Ranking antibody Fv variants against the YcgL domain-containing protein H4J39_18090

The target is the YcgL domain-containing protein H4J39_18090, from Gammaproteobacteria.

Target sequence: MLCTIYKSTKKAQTYLFVKHRNDFSAVPAPLMLIFGTPSLVTVMSLANKKKLALADIEKVKANLNEQGFYLQLPPPVENLLDQHKEEMKLKNNKED

Starting Fv, with heavy and light chains each numbered sequentially: VH: QVQLQESGPGLVKPSQTLSLTCSFSGFSLTTPGIGVGWIRQPSGKGLEWLAYILSSGTENYNPSLKSRLTISKDTSKNQVSLKITSVTAADTAVYFCARVRHMAADYWGQGTLVTVSS VL: DIQMTQSTSSLSASVGDRVTITCRASQRVGINLAWYQQKPGKAVKLLIYYAQLLHSGVPSRFSGSGSGTDYTLTISSLQQEDFATYFCQQSYNTPWTFGQGTKLEIK

Co-folded model of the target and the binder:
Amino acid sequence: MLCTIYKSTKKAQTYLFVKHRNDFSAVPAPLMLIFGTPSLVTVMSLANKKKLALADIEKVKANLNEQGFYLQLPPPVENLLDQHKEEMKLKNNKED
Amino acid sequence: QVQLQESGPGLVKPSQTLSLTCSFSGFSLTTPGIGVGWIRQPSGKGLEWLAYILSSGTENYNPSLKSRLTISKDTSKNQVSLKITSVTAADTAVYFCARVRHMAADYWGQGTLVTVSS
Amino acid sequence: DIQMTQSTSSLSASVGDRVTITCRASQRVGINLAWYQQKPGKAVKLLIYYAQLLHSGVPSRFSGSGSGTDYTLTISSLQQEDFATYFCQQSYNTPWTFGQGTKLEIK
Repeated sequence: MLCTIYKSTKKAQTYLFVKHRNDFSAVPAPLMLIFGTPSLVTVMSLANKKKLALADIEKVKANLNEQGFYLQLPPPVENLLDQHKEEMKLKNNKED
Repeated sequence: QVQLQESGPGLVKPSQTLSLTCSFSGFSLTTPGIGVGWIRQPSGKGLEWLAYILSSGTENYNPSLKSRLTISKDTSKNQVSLKITSVTAADTAVYFCARVRHMAADYWGQGTLVTVSS
Repeated sequence: DIQMTQSTSSLSASVGDRVTITCRASQRVGINLAWYQQKPGKAVKLLIYYAQLLHSGVPSRFSGSGSGTDYTLTISSLQQEDFATYFCQQSYNTPWTFGQGTKLEIK
């Protein structure tokens, strides 16, 4: 299965996966307005991929098959703060 | 105009098979991304998805009902059917059929009451 | 299964009020969140799909927001016809699951 990944020009860390390059017909028009102008990131095959860096590959495949797109949102702010706190703890321990 | 209507037996005895039919108009179950599904609501309680079938033929079932469910479509008749085997009093509810689009139930039937009683 | 929690089961308000109904998912559901309105004797109506998109024919006083696990339905100026029960529903994982509902009543 091939997919094309676009980055939102309006929303940070927001990515849109579609089946075919430049084909957004499965995405509701109001959602495309919120997403903004798509910026092409890459075309990739999902056939032999086990993991994606920021996405659950099985969810991506399922959404592409069932609704024709997958929208990846950034993590919640609370989770980012928790991740930052854990990183600061690790850095402090290292400096010892 | 999208319309859906449920039909069913009203009363079913325990251990029997409940059969429901959804008849719909205003859309075809051949359009990509369209499906039909079943939701139930016991009296005074919440809503529970039972199953849905997409135009692709993909079937999805609520696993808590342990394969008691069978959903099927007849595209030429604009109908979707649900069977529930081995019913008990816990299956007493209002049963709705609904069109599935955009991962939601965008149009619903009025519902049909099914009572499981001796 | 993903549990959907509507912490308020009943809410009283007056016509003209701004009303917010909340829904929390037991794990992230992204945009796969819908809101429904149920009135006795009437067909259930879809209000919001994909977390924030207004379904056809739904008045603009309704809006949805949220991502991740915390979602809200807002009615900006409550009308007489808005007294009903409201359900959220996730469609991220099967089985698709509903919140237990929030009944909006006349104050």

All structures and binding effects here, however plausible, are computed predictions rather than measurements.

Variant 1. The replacement is light Y49→T, at a framework tyrosine that rests against target P28. With it in place, the binder is predicted to hold the target more loosely than the starting design, our first baseline. T49 makes no lasting contact, and light L53 also loses its contact with target P28. The ring probably both covers the proline and helps position the leucine, so Y49 stays.

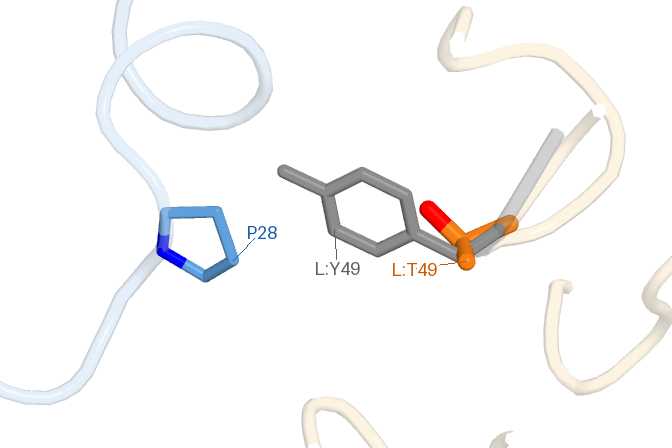
Light Y49→T beside target P28, with the old side chain in gray, the new one in orange and the target in blue. Here and below, any dashes link polar atoms that lie close in one sampled model; the text goes by what most predictions agree on, which may be fewer bonds.

Variant 2. Light N32→G is paired with light L53→G. N32 has no stable partner, while L53, in CDR-L2, touches target P28, P30 and L31. The modelled complex seems far more loosely bound, and the baseline stands. No reliable pose emerges. Stripping the leucine from a nonpolar patch is a likely cause, though two new glycines may also loosen the loops.

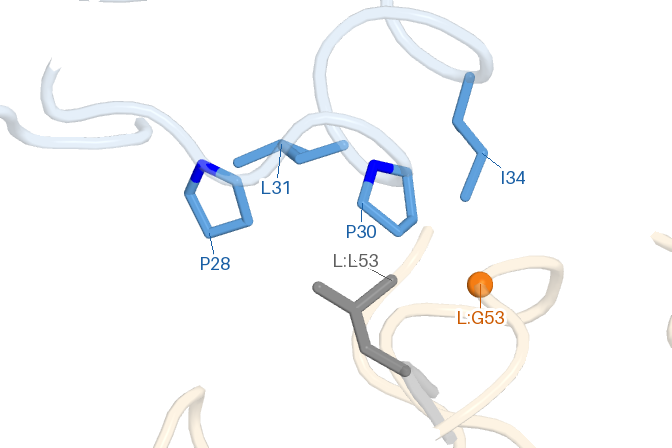
Light L53→G with target P28, P30, L31 and I34.

Variant 3. Heavy Y52→F comes with light I31→Y. Heavy Y52 only grazes target E66, whereas light I31, in CDR-L1, sits against target L71 and L73. Binding is expected to fall sharply, and neither replacement is kept. The pose is uncertain. Tyrosine may be too bulky beside the two leucines, but the lost hydroxyl at heavy 52 could matter too.

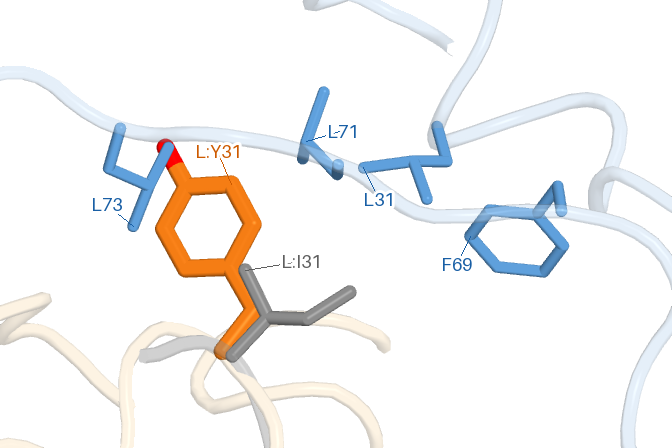
Light I31→Y, laid onto the baseline's pose, with target L31, F69, L71 and L73.

Variant 4. Light Y92→E changes a CDR-L3 residue that lies against target K59 and hydrogen-bonds to it through the backbone. The predicted interface is about as good as that of the baseline, which keeps Y92. Glutamate preserves both contacts and adds a salt bridge to the lysine. The charge pair may only repay the cost of shedding water and losing the ring.

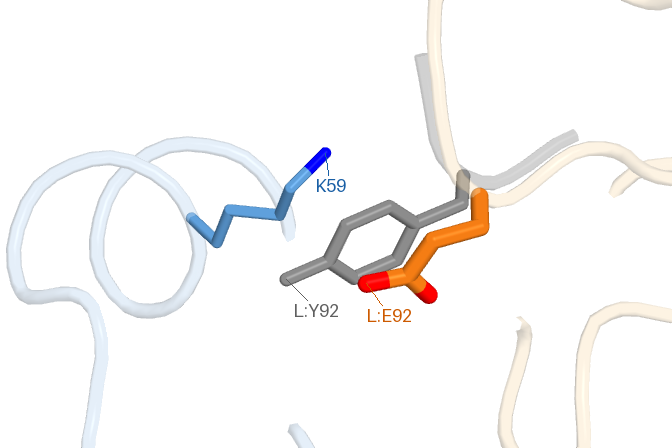
Light Y92→E beside target K59.

Variant 5. Light Y49→M and light L53→W alter two residues that share target P28, with L53 also reaching target P30 and L31. The binder is predicted to grip the target far more loosely, so both are discarded. It cannot be placed with confidence. Tryptophan may crowd the patch, and flexible methionine may be a poor substitute for a flat ring.

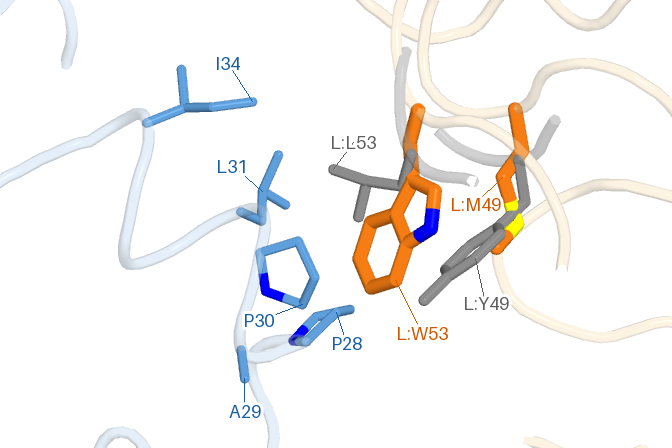
Light L53→W and Y49→M with target P28, A29, P30, L31 and I34.

Variant 6. Light Y50→L replaces a CDR-L2 tyrosine that contacts target P28 and F69 and hydrogen-bonds to target Q67. The modelled complex seems about as tightly bound, and the baseline is unchanged. Leucine retains only the proline contact. This suggests that nonpolar cover of target P28 matters more here than the hydrogen bond.

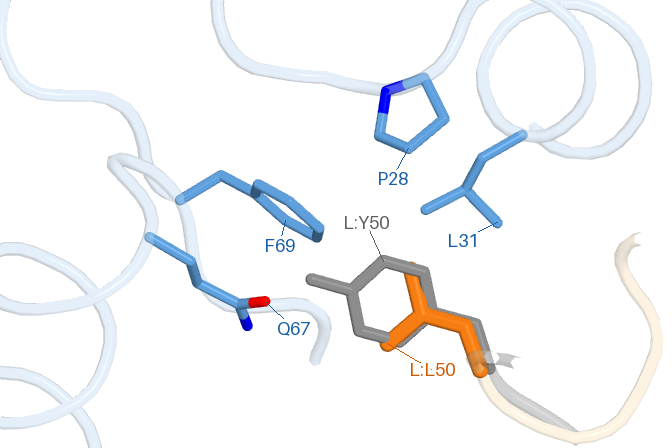
Light Y50→L with target P28, L31, Q67 and F69.

Variant 7. Light I31→M accompanies light Q52→I. I31 meets target L71 and L73, and Q52, in CDR-L2, leans on target I34. Binding is expected to fall, so the baseline stays. M31 still reaches both leucines, but I52 hardly meets target I34. Branched isoleucine may lack glutamine's reach, or methionine may cost more to hold still; the pair cannot tell us which.

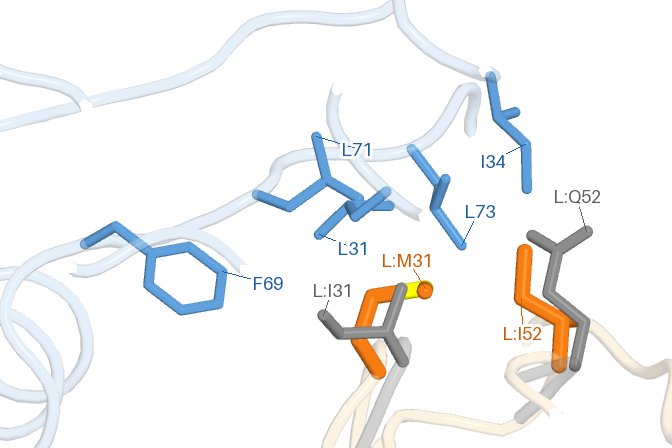
Light I31→M and Q52→I with target L31, I34, F69, L71 and L73.

Variant 8. Light R28→F is combined with light Y49→I. R28, in CDR-L1, lies along target P76, and Y49 covers target P28. The predicted interface is worse than the baseline's, and both replacements are dropped. Without a trustworthy pose, contacts cannot explain this, although it fits the cost of losing the Y49 ring in variant 1.

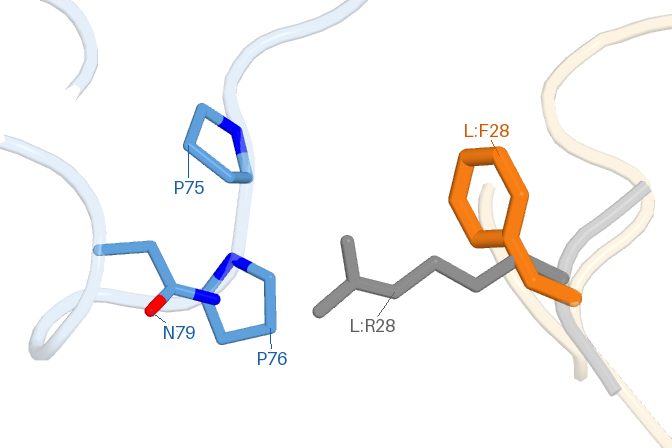
Light R28→F with target P75, P76 and N79.

Variant 9. Heavy M103→K changes a CDR-H3 residue that touches target Q67. Once lysine is in place, the binder is predicted to bind more tightly. K103 keeps that contact and adds a hydrogen bond to target N63. A long chain with a charged tip plausibly suits this polar stretch of helix better than methionine does. This variant becomes the baseline.

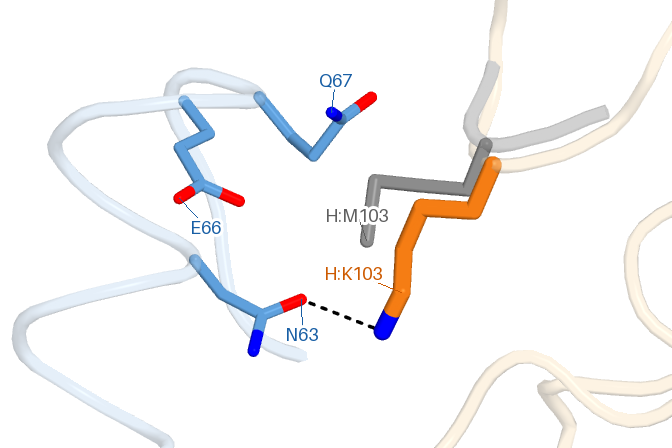
Heavy M103→K with target N63, E66 and Q67.

Variant 10. Heavy G33→Y is made together with heavy K103→G. G33, in CDR-H1, only brushes target E66, while K103 engages target N63 and Q67. The modelled complex seems more tightly bound. Y33 spreads across target A26, N65, E66, Q67 and G68, whereas G103 gives up the hydrogen bond and scarcely reaches target Q67. Elsewhere, heavy Y52 gains a hydrogen bond to target E66, and light Y50 settles against target Q67. The new ring may outweigh the lost lysine, but this pair does not separate their effects. Both enter the baseline.

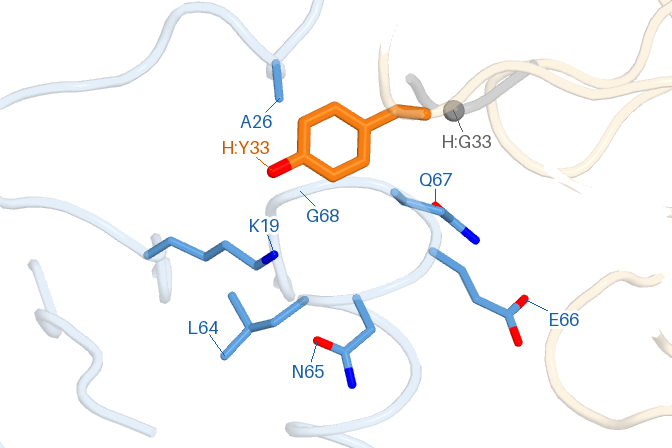
Heavy G33→Y with target K19, A26 and L64 through G68.

Variant 11. Light R28→T and light Y92→W replace the residues lying against target P76 and K59, respectively. Binding is expected to hold about level, and neither is carried forward. T28 has no consistent contact, while W92 keeps the tyrosine's interactions and also reaches target Y70. A loss and a gain may cancel, or both may be unimportant.

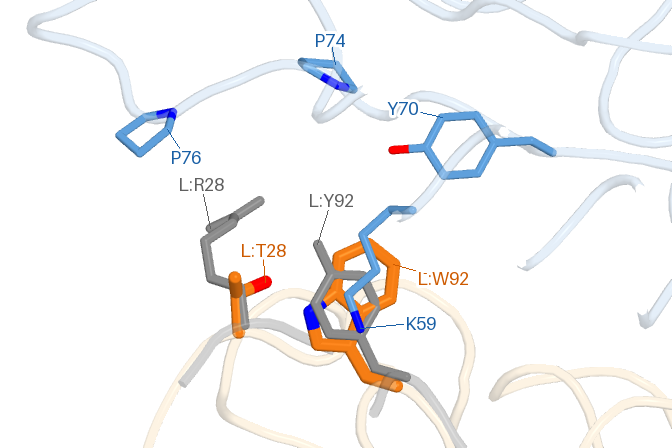
Light Y92→W and R28→T with target K59, Y70, P74 and P76.

Variant 12. Light Y50→F joins light Y92→E. Y50 touches target P28, Q67 and F69, with a hydrogen bond to the glutamine; Y92 has its packing and backbone bond with target K59. The predicted interface is better than the baseline's. F50 keeps only target P28 and F69, and E92 trades the earlier contacts for a salt bridge to target K59. The hydroxyl at light 50 again looks dispensable. Since E92 alone is neutral in variant 4, the gain may come from F50, from the pairing, or from E92 acting differently beside the altered heavy chain. Both pass into the baseline.

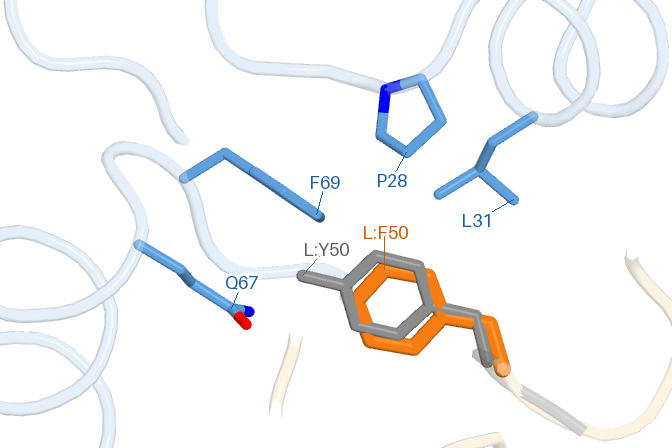
Light Y50→F with target P28, L31, Q67 and F69.

Variant 13. Light F50→N and light L53→K change residues that together cover target P28, P30, L31 and F69. With these adopted, the binder is predicted to bind far more loosely, so the baseline is retained. No dependable pose is found. An amide and a charge are probably costly to bury against this nonpolar surface, though their shares are unknown.

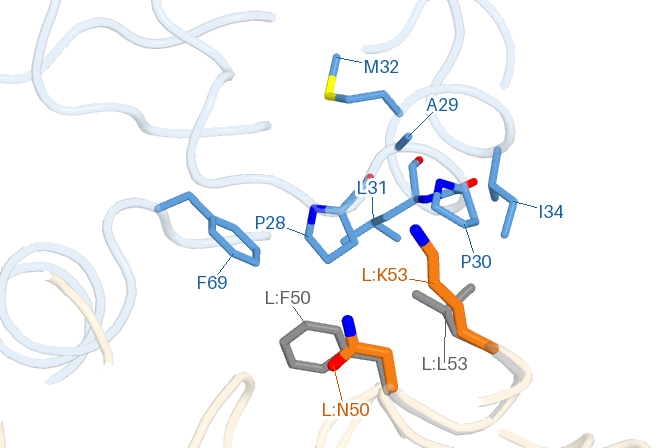
Light L53→K and F50→N, laid onto the baseline's pose, with target P28 through M32, I34 and F69.

Variant 14. Heavy Y33→G restores the starting residue. In the current baseline, Y33 covers target A26 and N65 through G68 and also hydrogen-bonds to target K19. The modelled complex seems far more loosely bound. G33 makes just a backbone-to-backbone hydrogen bond with target E66, and light Y49 loses its contact with target P28. This single replacement isolates the tyrosine's value: it probably anchors the heavy chain and steadies the wider interface. Y33 stays.

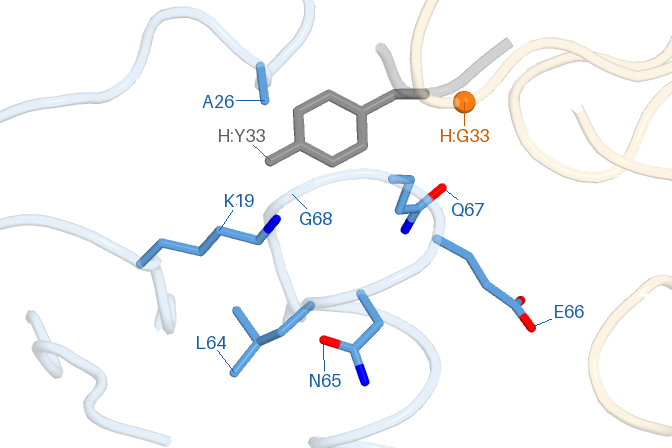
Heavy Y33→G with target K19, A26 and L64 through G68.

Variant 15. Heavy G103→L is paired with light I31→V. G103 just skims target Q67, and I31 rests on target L71 and L73. Binding is expected to fall, and the baseline stands. L103 and light F50 both now press on target Q67, while V31 still meets both leucines, so the contacts do not explain the decline.

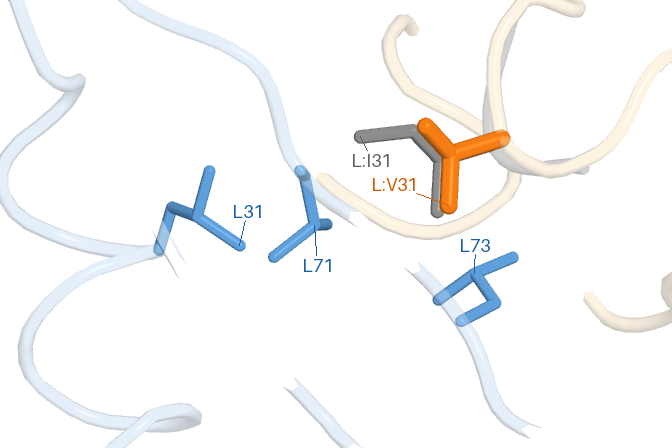
Light I31→V with target L31, L71 and L73.

The best design overall is variant 12, which has a confidently modelled interface and is predicted to bind far better than the start. Its net replacements are heavy G33→Y, heavy M103→G, light Y50→F and light Y92→E.

Final Fv: VH: QVQLQESGPGLVKPSQTLSLTCSFSGFSLTTPYIGVGWIRQPSGKGLEWLAYILSSGTENYNPSLKSRLTISKDTSKNQVSLKITSVTAADTAVYFCARVRHGAADYWGQGTLVTVSS VL: DIQMTQSTSSLSASVGDRVTITCRASQRVGINLAWYQQKPGKAVKLLIYFAQLLHSGVPSRFSGSGSGTDYTLTISSLQQEDFATYFCQQSENTPWTFGQGTKLEIK

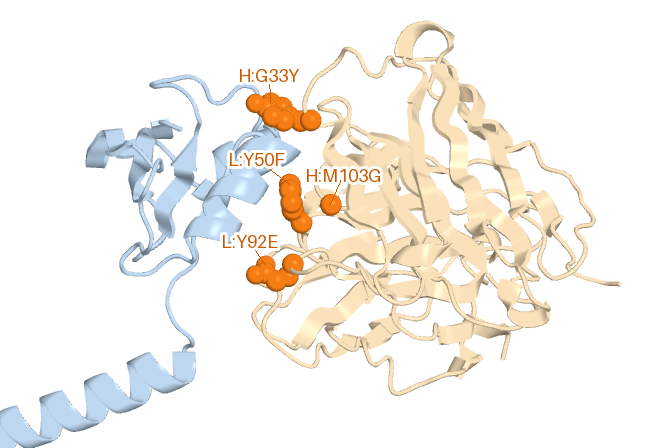
The whole final complex, with the target in pale blue, the binder in pale orange and side chains that differ from the start as orange spheres.

Against this target, the predictions favor two main anchors. One is tyrosine at heavy 33, lying across target A26 and N65 through G68 and bonding to target K19, with heavy L54 nearby on target E66. The other is nonpolar cover for target P28, P30, L31 and F69: tyrosine at light 49, phenylalanine at light 50 and leucine at light 53, joined by heavy H102. Light 50 needs no hydroxyl and also tolerates leucine.

Around these anchors, the favored design keeps light I31 on target L71 and L73, light Q52 on target I34, and light E92 and N93 as polar partners for target K59. Light 92 accepts aromatic residues too. At heavy 103, lysine is preferred to methionine, yet glycine serves alongside heavy Y33.

The predictions argue most directly against glycine at heavy 33 and threonine at light 49. Variants with glycine, tryptophan or lysine at light 53, or tyrosine, methionine or valine at light 31, also rank lower, but each carries a second replacement, so those warnings are less certain.